Side-chain replacements in a minibinder for a Myb/SANT-like protein

A tryptophan, with the largest ring system of any amino acid, sat in a loop at the site studied here, alongside glycine-bearing strands and several helices. The target was a Myb/SANT-like domain-containing protein from Triticinae, and the binder was a 70-residue minibinder. All structures and effects on binding came from computation, and none from experiment.

Target sequence: MDKKDKNRVNLTWTPEMDTTLLAVLVEHHNNGDHAQNGWKPHVYNACIKHGKDTCDVDITKENIIGRIKTFDKRYEIITKMLAQSGFGWDWVKNMVSVDSDEVWSRYVEPNKDARAYRNKVVHNWESINTIYSKDHATGASART

Starting binder sequence: QDLFRFFESFNAAFQRFMLLLYRQPGGEAAIRRQLRHYLRNQGQNFSPAQFERIFREFLEFLREQARAEQ

Here is the predicted structure of the unmutated complex.
């Protein structure tokens, strides 16, 4: 049966799949294949191939687009937090670090999306930040 | 410098993230904030004057790292 499980896009992304996807995206970002509003078409084909080759999973372009949107939203939420006084990144635990529970509570009240990240391990944060931080800068170094 | 050995001992992913910030407009302010938080998170308690010296040396460290990536 090809019916979906209870998953949002009928696919559960494992850490290995995320690592594989992000490695491909980082490489192509560094080669200049990340356009303003999307990736060049061959990047999706590379993601599909490497997903099969490395993880033995058959993923579709639609699956990849959906996961990229998740990374994009994650980047947006985390970078907004990191811009605040009293927020940083714990590079040992790969999660947000906050000076106090009071700082956290005051921020989360008007920023509900951040609540999920209090104790969320995001071990691929460096890759996500690489892909999306160049979109805020000139991005010239990403083309080598 | 003695501080460069200290900086070299930092988490490698942290160092790469700081290098990305170094290359961005306005990145120094972000580096200052993240370095201060990183050091506090490691239990390092520097006076404001000590931190400012460390921060200036850290920027020089990042400049050397950015040059070495050529």
């Amino acid at each position: 049966m090809d019916k979906k499980d209870k998953n949002r896009v009928n696919l559960t992304w494992t850490p290995e799949m995320d690592t594989t996807l992000l490695a491909v995206l980082v490489e192509h970002h560094n080669n200049g294949d990340h356009a303003q509003n999307g990736w060049k078409p061959h990047v999706y084909n590379a993601c599909i191939k490497h997903g099969k080759d490395t993880c033995d999973v058959d993923i579709t372009k639609e699956n990849i687009i959906g996961r990229i949107k998740t990374f994009d939203k994650r980047y947006e939420i985390i970078t907004k937090m990191l811009a605040q006084s009293g927020f940083g990144w714990d590079w040992v635990k790969n999660m947000v670090s906050v000076d106090s529970d009071e700082v956290w509570s005051r921020y989360v009240e008007p920023n509900k999306d951040a609540r999920a990240y209090r104790n969320k391990v995001v071990h691929n944060w460096e890759s996500i930040n690489t892909i999306y931080s160049k979109d805020h800068a000139t991005g010239a170094s990403a083309r080598t | 410098q003695d501080l460069f050995r200290f900086f070299e001992s930092f988490n490698a992913a942290f160092q790469r993230f700081m290098l990305l910030l170094y290359r961005q407009p306005g990145g120094e302010a972000a580096i200052r904030r993240q370095l201060r938080h990183y050091l506090r998170n490691q239990g390092q308690n520097f006076s404001p004057a000590q931190f400012e010296r460390i921060f200036r040396e850290f920027l020089e460290f990042l400049r050397e790292q950015a040059r070495a990536e050529q």

Each step made replacements in the baseline, meaning the best binder up to that point. The starting design, which could not be placed on the target with confidence, was the first baseline.

The first step put phenylalanine in place of His37, in the binder's third helix, where no contacts could yet be assigned. The mutant was predicted to be affinity-enhancing and became the baseline. Phe37 lay against the target's Gly86, Phe87, Gly88 and Ser97. Glycines leave the backbone exposed, and a flat, nonpolar ring probably covered that surface better than the more polar histidine.

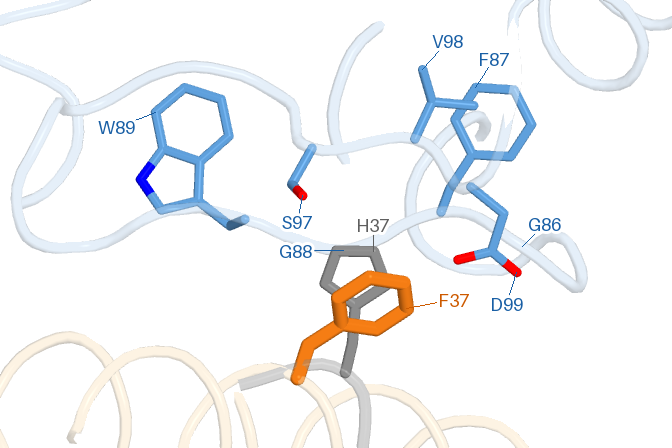
Phenylalanine (orange) in place of binder His37 (gray), with target residues in blue, including Gly86, Phe87, Gly88 and Ser97. The close-ups each come from a single predicted structure, whose polar contacts are dashed; a bond that most other predictions lack is treated as absent in the text.

Step two put valine in place of Ala13 and tyrosine in place of Phe37. Ala13, in the second helix, had touched target Trp91 and Glu126 and hydrogen-bonded through its backbone to target Asn129, while Phe37 had covered the glycine patch. Following these replacements, predicted binding was greatly reduced. No reliable pose remained. Either the branched valine or the added hydroxyl may have crowded a close fit.

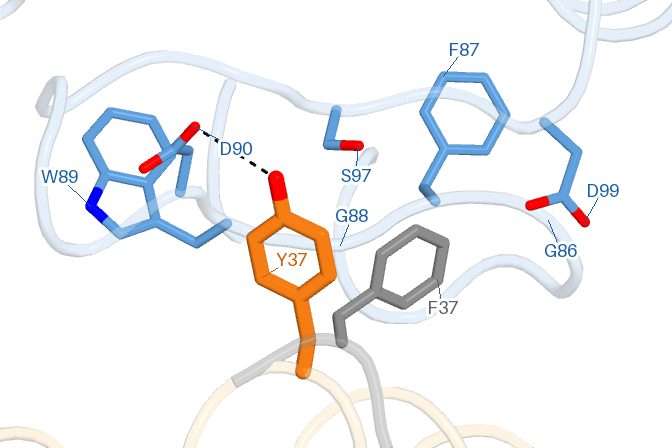
Tyrosine in place of binder Phe37, near target Gly86, Phe87, Gly88 and Ser97.

Step three put valine in place of Phe14, a second-helix neighbour of target Trp91, and serine in place of Phe37 over the glycines. The pair appeared highly detrimental to modelled binding. The binder lost its defined position, plausibly because aromatic surface had been removed, though the cost of each ring could not be separated.

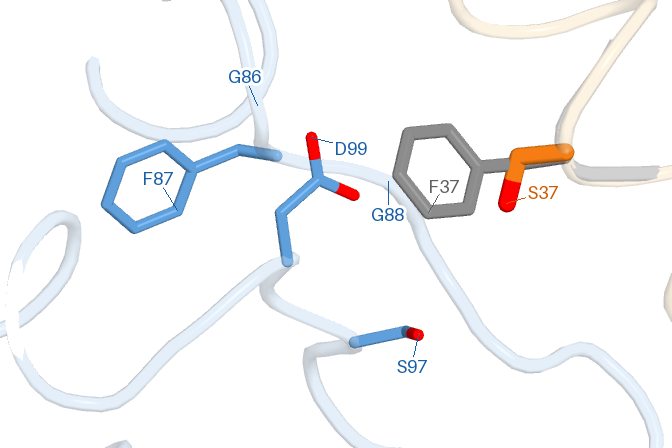
Serine in place of binder Phe37, laid onto the earlier pose beside target Gly86, Phe87 and Gly88.

Step four put methionine in place of Ala30, in the third helix, and glutamate in place of Arg53, in the fourth. Neither old residue had touched the target consistently. Grafting these onto the baseline improved its predicted grip, and both were kept. Met30 reached target Leu82 and Ala83, while Glu53 found no regular partner. The binder shifted, bringing its Gln34 against target Leu82 and giving up the hydrogen bonds from Ala13 to target Asn129 and from Arg16 to target Thr130. Methionine's long nonpolar chain was the likelier contributor, but it was not tested alone.

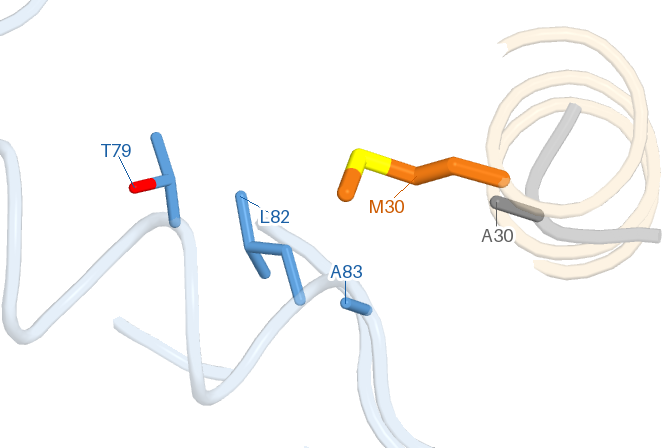
Methionine in place of binder Ala30, near target Thr79, Leu82 and Ala83.

Step five put asparagine in place of Phe17 and methionine in place of Gln34. From the second helix, Phe17 had rested on target Leu82, Trp91 and Asn129. From the third, Gln34 had hydrogen-bonded to the target backbone at Leu82, Phe87 and Trp89. The mutant was predicted to be strongly affinity-reducing, and its placement became uncertain. Asparagine offers little nonpolar surface and methionine cannot reproduce an amide's hydrogen bonds, so either could have been responsible.

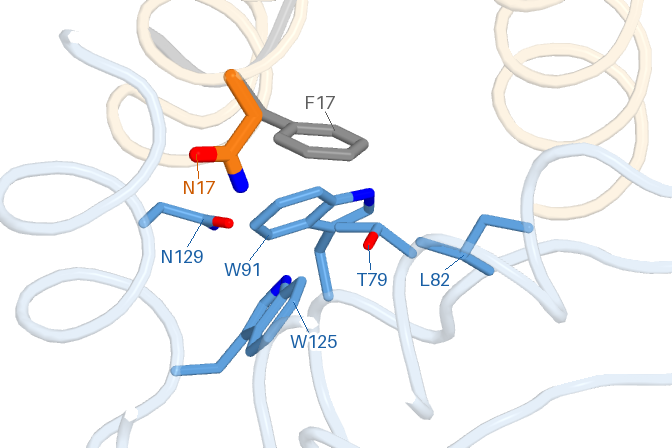
Asparagine in place of binder Phe17, laid onto the earlier pose beside target Leu82, Trp91 and Asn129.

Step six put tyrosine in place of Phe17, among those same neighbours, and lysine in place of Arg23, a second-helix residue without a lasting contact. Afterwards, predicted binding was essentially unaltered, and the baseline stood. Tyr17 retained the contacts with target Leu82, Trp91 and Asn129, presumably because it preserved the six-membered ring. Lys23 only grazed target Asp135.

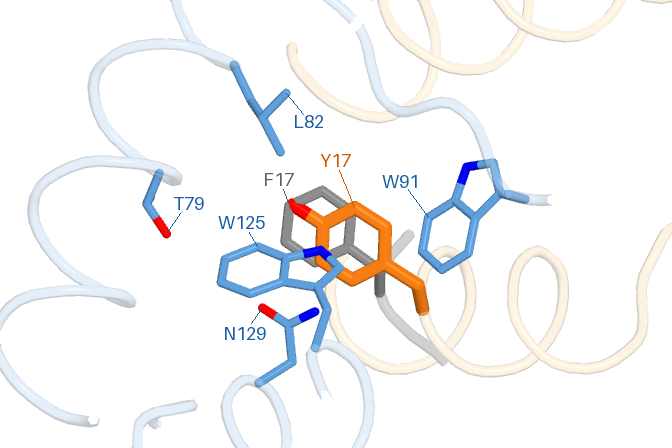
Tyrosine in place of binder Phe17, near target Leu82, Trp91, Trp125 and Asn129.

Step seven put valine in place of Phe17 and alanine in place of Gln34, both of which had leaned on target Leu82. The combination appeared very harmful to computed binding. No trustworthy pose emerged. Valine, although nonpolar, may have been too short to fill the ring's space, and alanine had no side-chain amide to offer the target backbone.

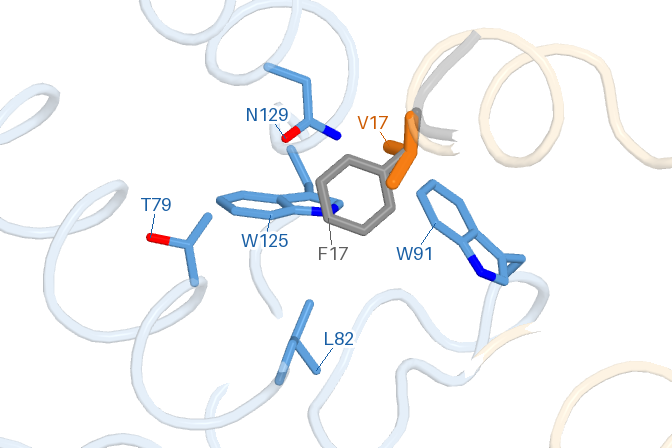
Valine in place of binder Phe17, laid onto the earlier pose beside target Leu82, Trp91 and Asn129.

Step eight put lysine in place of Asn41, which had brushed target Trp89 and Ser97 from the third helix, and valine in place of Glu57, an unengaged fourth-helix residue. Adding these tightened the modelled grip, and both were carried forward. Lys41 merely skimmed target Ser97 and Val57 stayed unengaged, although binder Arg33 now settled against target Ala83. The new side chains' own contacts did not explain the gain.

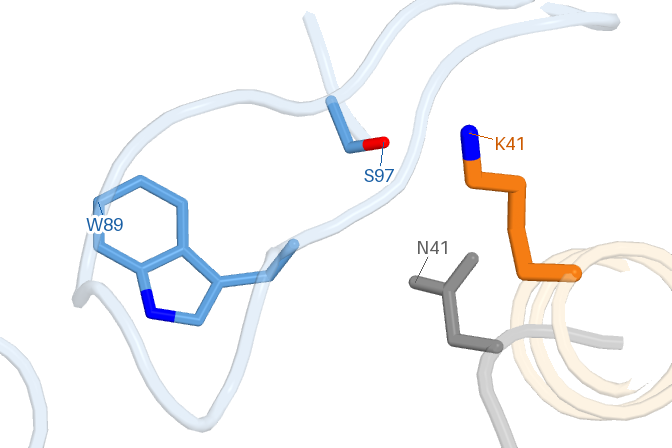
Lysine in place of binder Asn41, near target Trp89 and Ser97.

Step nine put histidine in place of Arg23, still without a partner, and valine in place of Gln34, which now hydrogen-bonded to the backbone of target Leu82 and Phe87. The prediction classed this mutant as sharply affinity-reducing. It could not be positioned reliably, and the missing glutamine amide seemed the likelier cause.

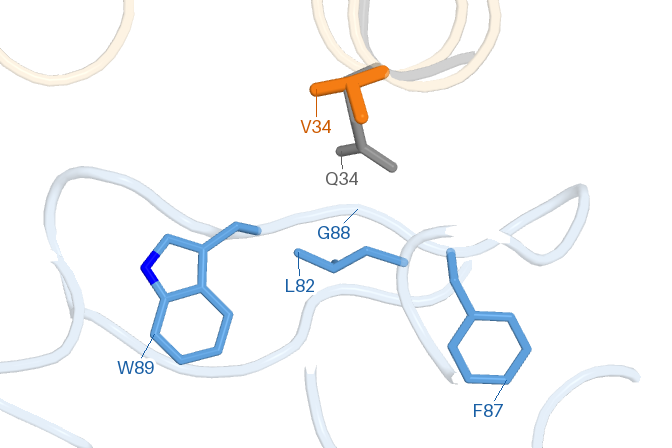
Valine in place of binder Gln34, laid onto the earlier pose beside target Leu82, Phe87 and Trp89.

Step ten combined tyrosine in place of Phe14, which had lain against target Trp91, with valine in place of the backbone-bonding Gln34. Following this pair, expected binding was much reduced, again with no settled pose. Suspicion fell on the shared valine, though the tyrosine could not be cleared.

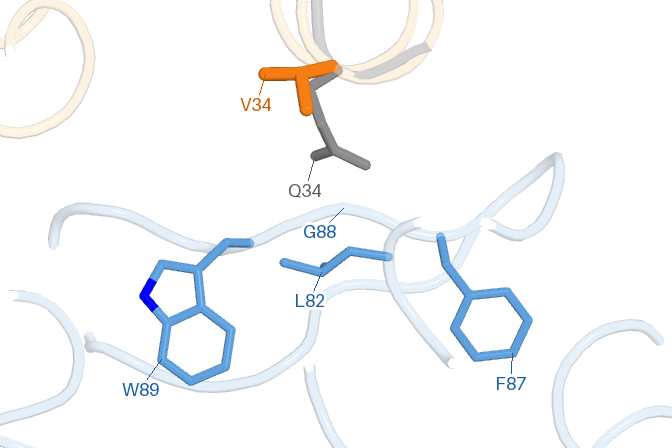
Valine in place of binder Gln34, laid onto the earlier pose with target Leu82, Phe87, Gly88 and Trp89.

Step eleven put histidine in place of Asn11, a loop residue against target Trp91, and lysine in place of Tyr22, which had no regular contact from the second helix. These appeared inconsequential for predicted binding and were not kept. His11 stayed against the tryptophan and hydrogen-bonded to its backbone, while Lys22 brushed target His136. An exposed hydrogen bond competes with water, which may be why it brought no clear gain.

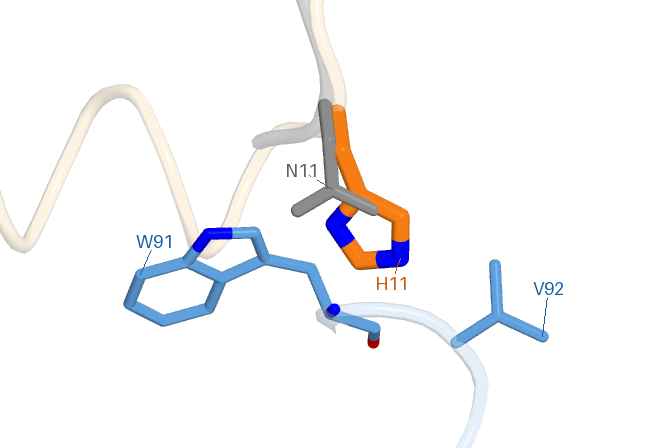
Histidine in place of binder Asn11, near target Trp91 and Val92.

Step twelve put methionine in place of Phe14, beside target Trp91, and tyrosine in place of Arg33, which had pressed on target Ala83 from the third helix and hydrogen-bonded to its backbone. Grafting them on left the predicted grip about the same, and neither was retained. Met14 still met the tryptophan, whereas Tyr33 lost the hydrogen bond and scarcely reached the alanine. A flexible nonpolar chain apparently could stand in for the ring at position 14, and the arginine's bond seemed dispensable.

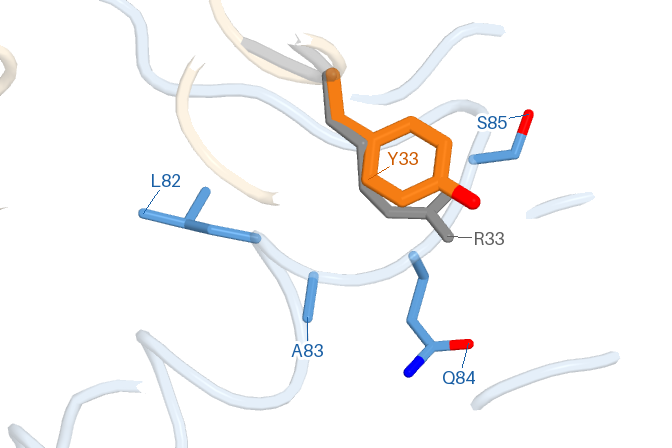
Tyrosine in place of binder Arg33, near target Leu82, Ala83 and Gln84.

Step thirteen put threonine in place of Phe17, which had spanned target Leu82, Trp91 and Asn129, and leucine in place of Lys41, which had lightly touched target Ser97. The mutant was computed to be strongly affinity-reducing. Thr17 kept the tryptophan and asparagine contacts but lost the leucine, and binder Gln34 lost its bond to target Phe87. New packing by Leu41 on target Asp90 and Leu20 on target Thr130 did not compensate. Threonine was probably too small to bridge the site.

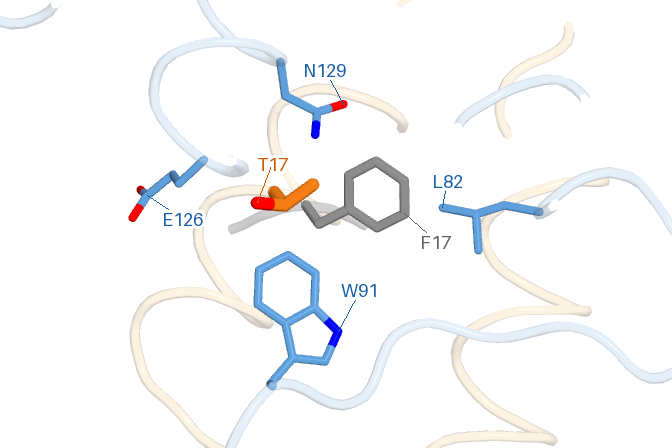
Threonine in place of binder Phe17, near target Leu82, Trp91 and Asn129.

Step fourteen put serine in place of the partnerless Arg23, with no other replacement. Predicted binding was effectively unaltered, so the arginine stayed. Ser23 made no lasting contact either, although binder Gln24 came to rest on target Ser133. Position 23 seemed to matter little, which strengthened the case against valine in step nine.

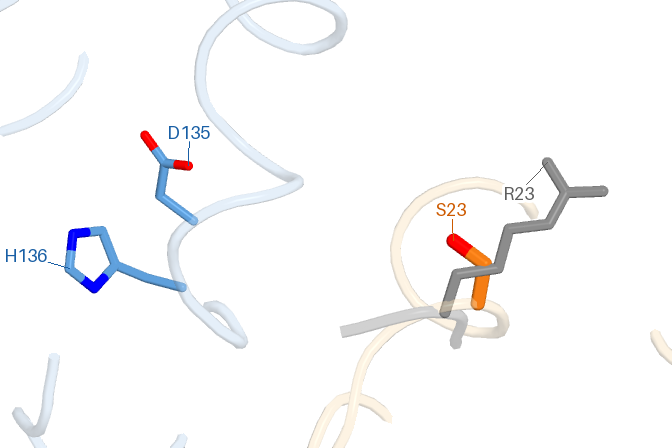
Serine in place of binder Arg23, with target Asp135 and His136.

Step fifteen put only phenylalanine in place of Gln34, the partner of the target backbone at Leu82 and Phe87. This appeared severely detrimental to modelled binding, and no dependable pose survived. Here the effect belonged to position 34 alone. Bulk may have contributed, but the missing amide was common to phenylalanine, methionine, valine and alanine, suggesting that hydrogen bonding mattered most.

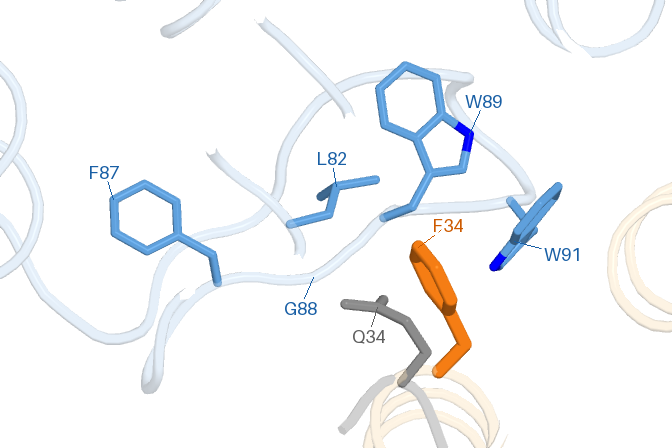
Phenylalanine in place of binder Gln34, laid onto the earlier pose beside target Leu82, Phe87 and Trp89.

Step sixteen put histidine in place of Phe17, between target Leu82, Trp91 and Asn129, and alanine in place of Gln24, a loop residue that had grazed target Tyr75 and Ser133. Together they greatly loosened the predicted grip. His17 touched target Trp91, Trp125 and Asn129 and hydrogen-bonded to the asparagine, while Ala24 skimmed target Ser133 and Ala137. As with threonine, position 17 lost target Leu82 and binder Gln34 lost its bond to target Phe87. A smaller, polar ring seemed a poor substitute.

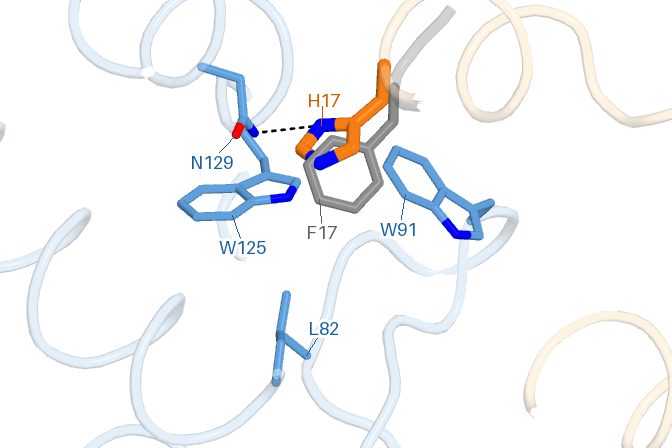
Histidine in place of binder Phe17, near target Leu82, Trp91, Trp125 and Asn129.

Step seventeen put proline in place of Ala12, in the second helix, and leucine in place of Gln65, in the fourth. Neither old residue had engaged the target steadily. The mutant was predicted to be affinity-neutral and was set aside. The new residues were equally uninvolved. Proline usually disrupts helices, but was probably tolerated because it sat at the start of one.

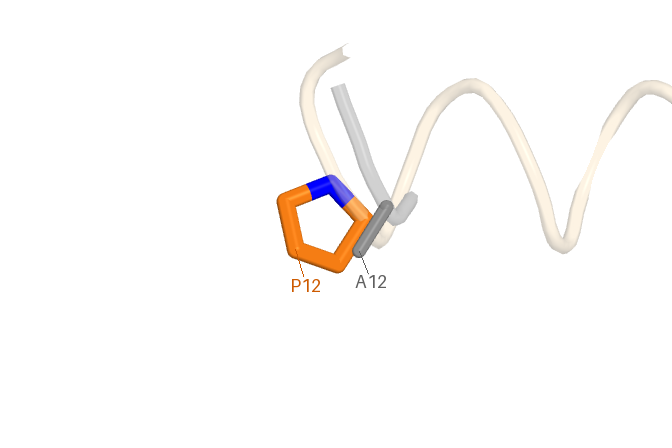
Proline in place of binder Ala12, with no target residue near enough to be drawn.

Step eighteen put tyrosine in place of Phe17, still against target Leu82, Trp91 and Asn129, and threonine in place of Ser47, a loop residue with no persistent contact. Following these replacements, predicted binding was enhanced, and both were kept. Tyr17 held the same partners, Thr47 gained none, and binder Lys41 formed a salt bridge with target Asp99. Tyrosine had brought no clear gain in different company in step six, so neither replacement could take sole credit, and their own contacts left the improvement unexplained.

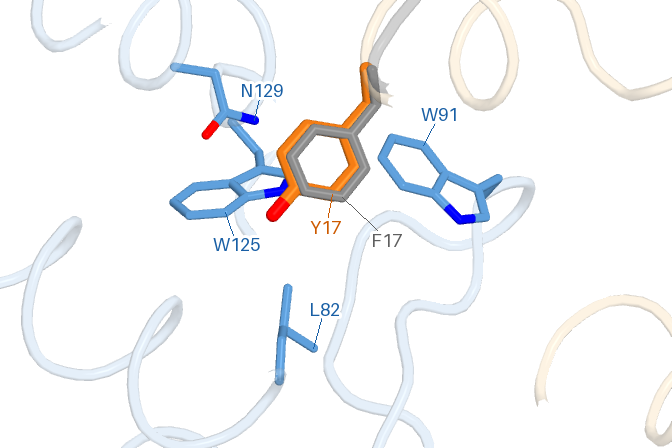
Tyrosine in place of binder Phe17, with target Leu82, Trp91, Trp125 and Asn129.

This design was the best overall, with predicted binding far better than at the start. It carried the new residues Tyr17, Met30, Phe37, Lys41, Thr47, Glu53 and Val57.

Final binder sequence: QDLFRFFESFNAAFQRYMLLLYRQPGGEAMIRRQLRFYLRKQGQNFTPAQFEEIFRVFLEFLREQARAEQ

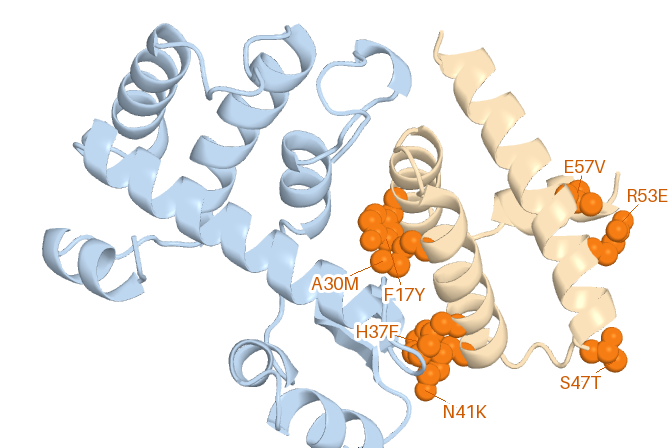
The whole final complex, with the target pale blue, the binder pale orange and side chains that differ from the start as orange spheres.

The predictions favored an interface built on binder positions 37, 34 and 17. Position 37 suited phenylalanine, lying over target Gly86 to Gly88 and Ser97. Position 34 called for glutamine, bonded to the backbone of target Leu82 and Phe87. Position 17 suited phenylalanine or tyrosine, which reached target Leu82 as well as Trp91 and Asn129.

Around that core, the favored design gathered Asn11, Ala13, Phe14 and Tyr38 about target Trp91 and set Met30 on target Leu82 and Ala83. Positive side chains met acidic ones, with Arg16 at target Glu126 and both Arg40 and Lys41 at target Asp99, though these salt bridges were never tested alone. The predictions disfavored nonpolar replacements at 34 and smaller side chains at 17, even one that added a hydrogen bond. Serine and tyrosine at 37 also looked best avoided, although, like the variants at 17, they were tried only alongside another replacement.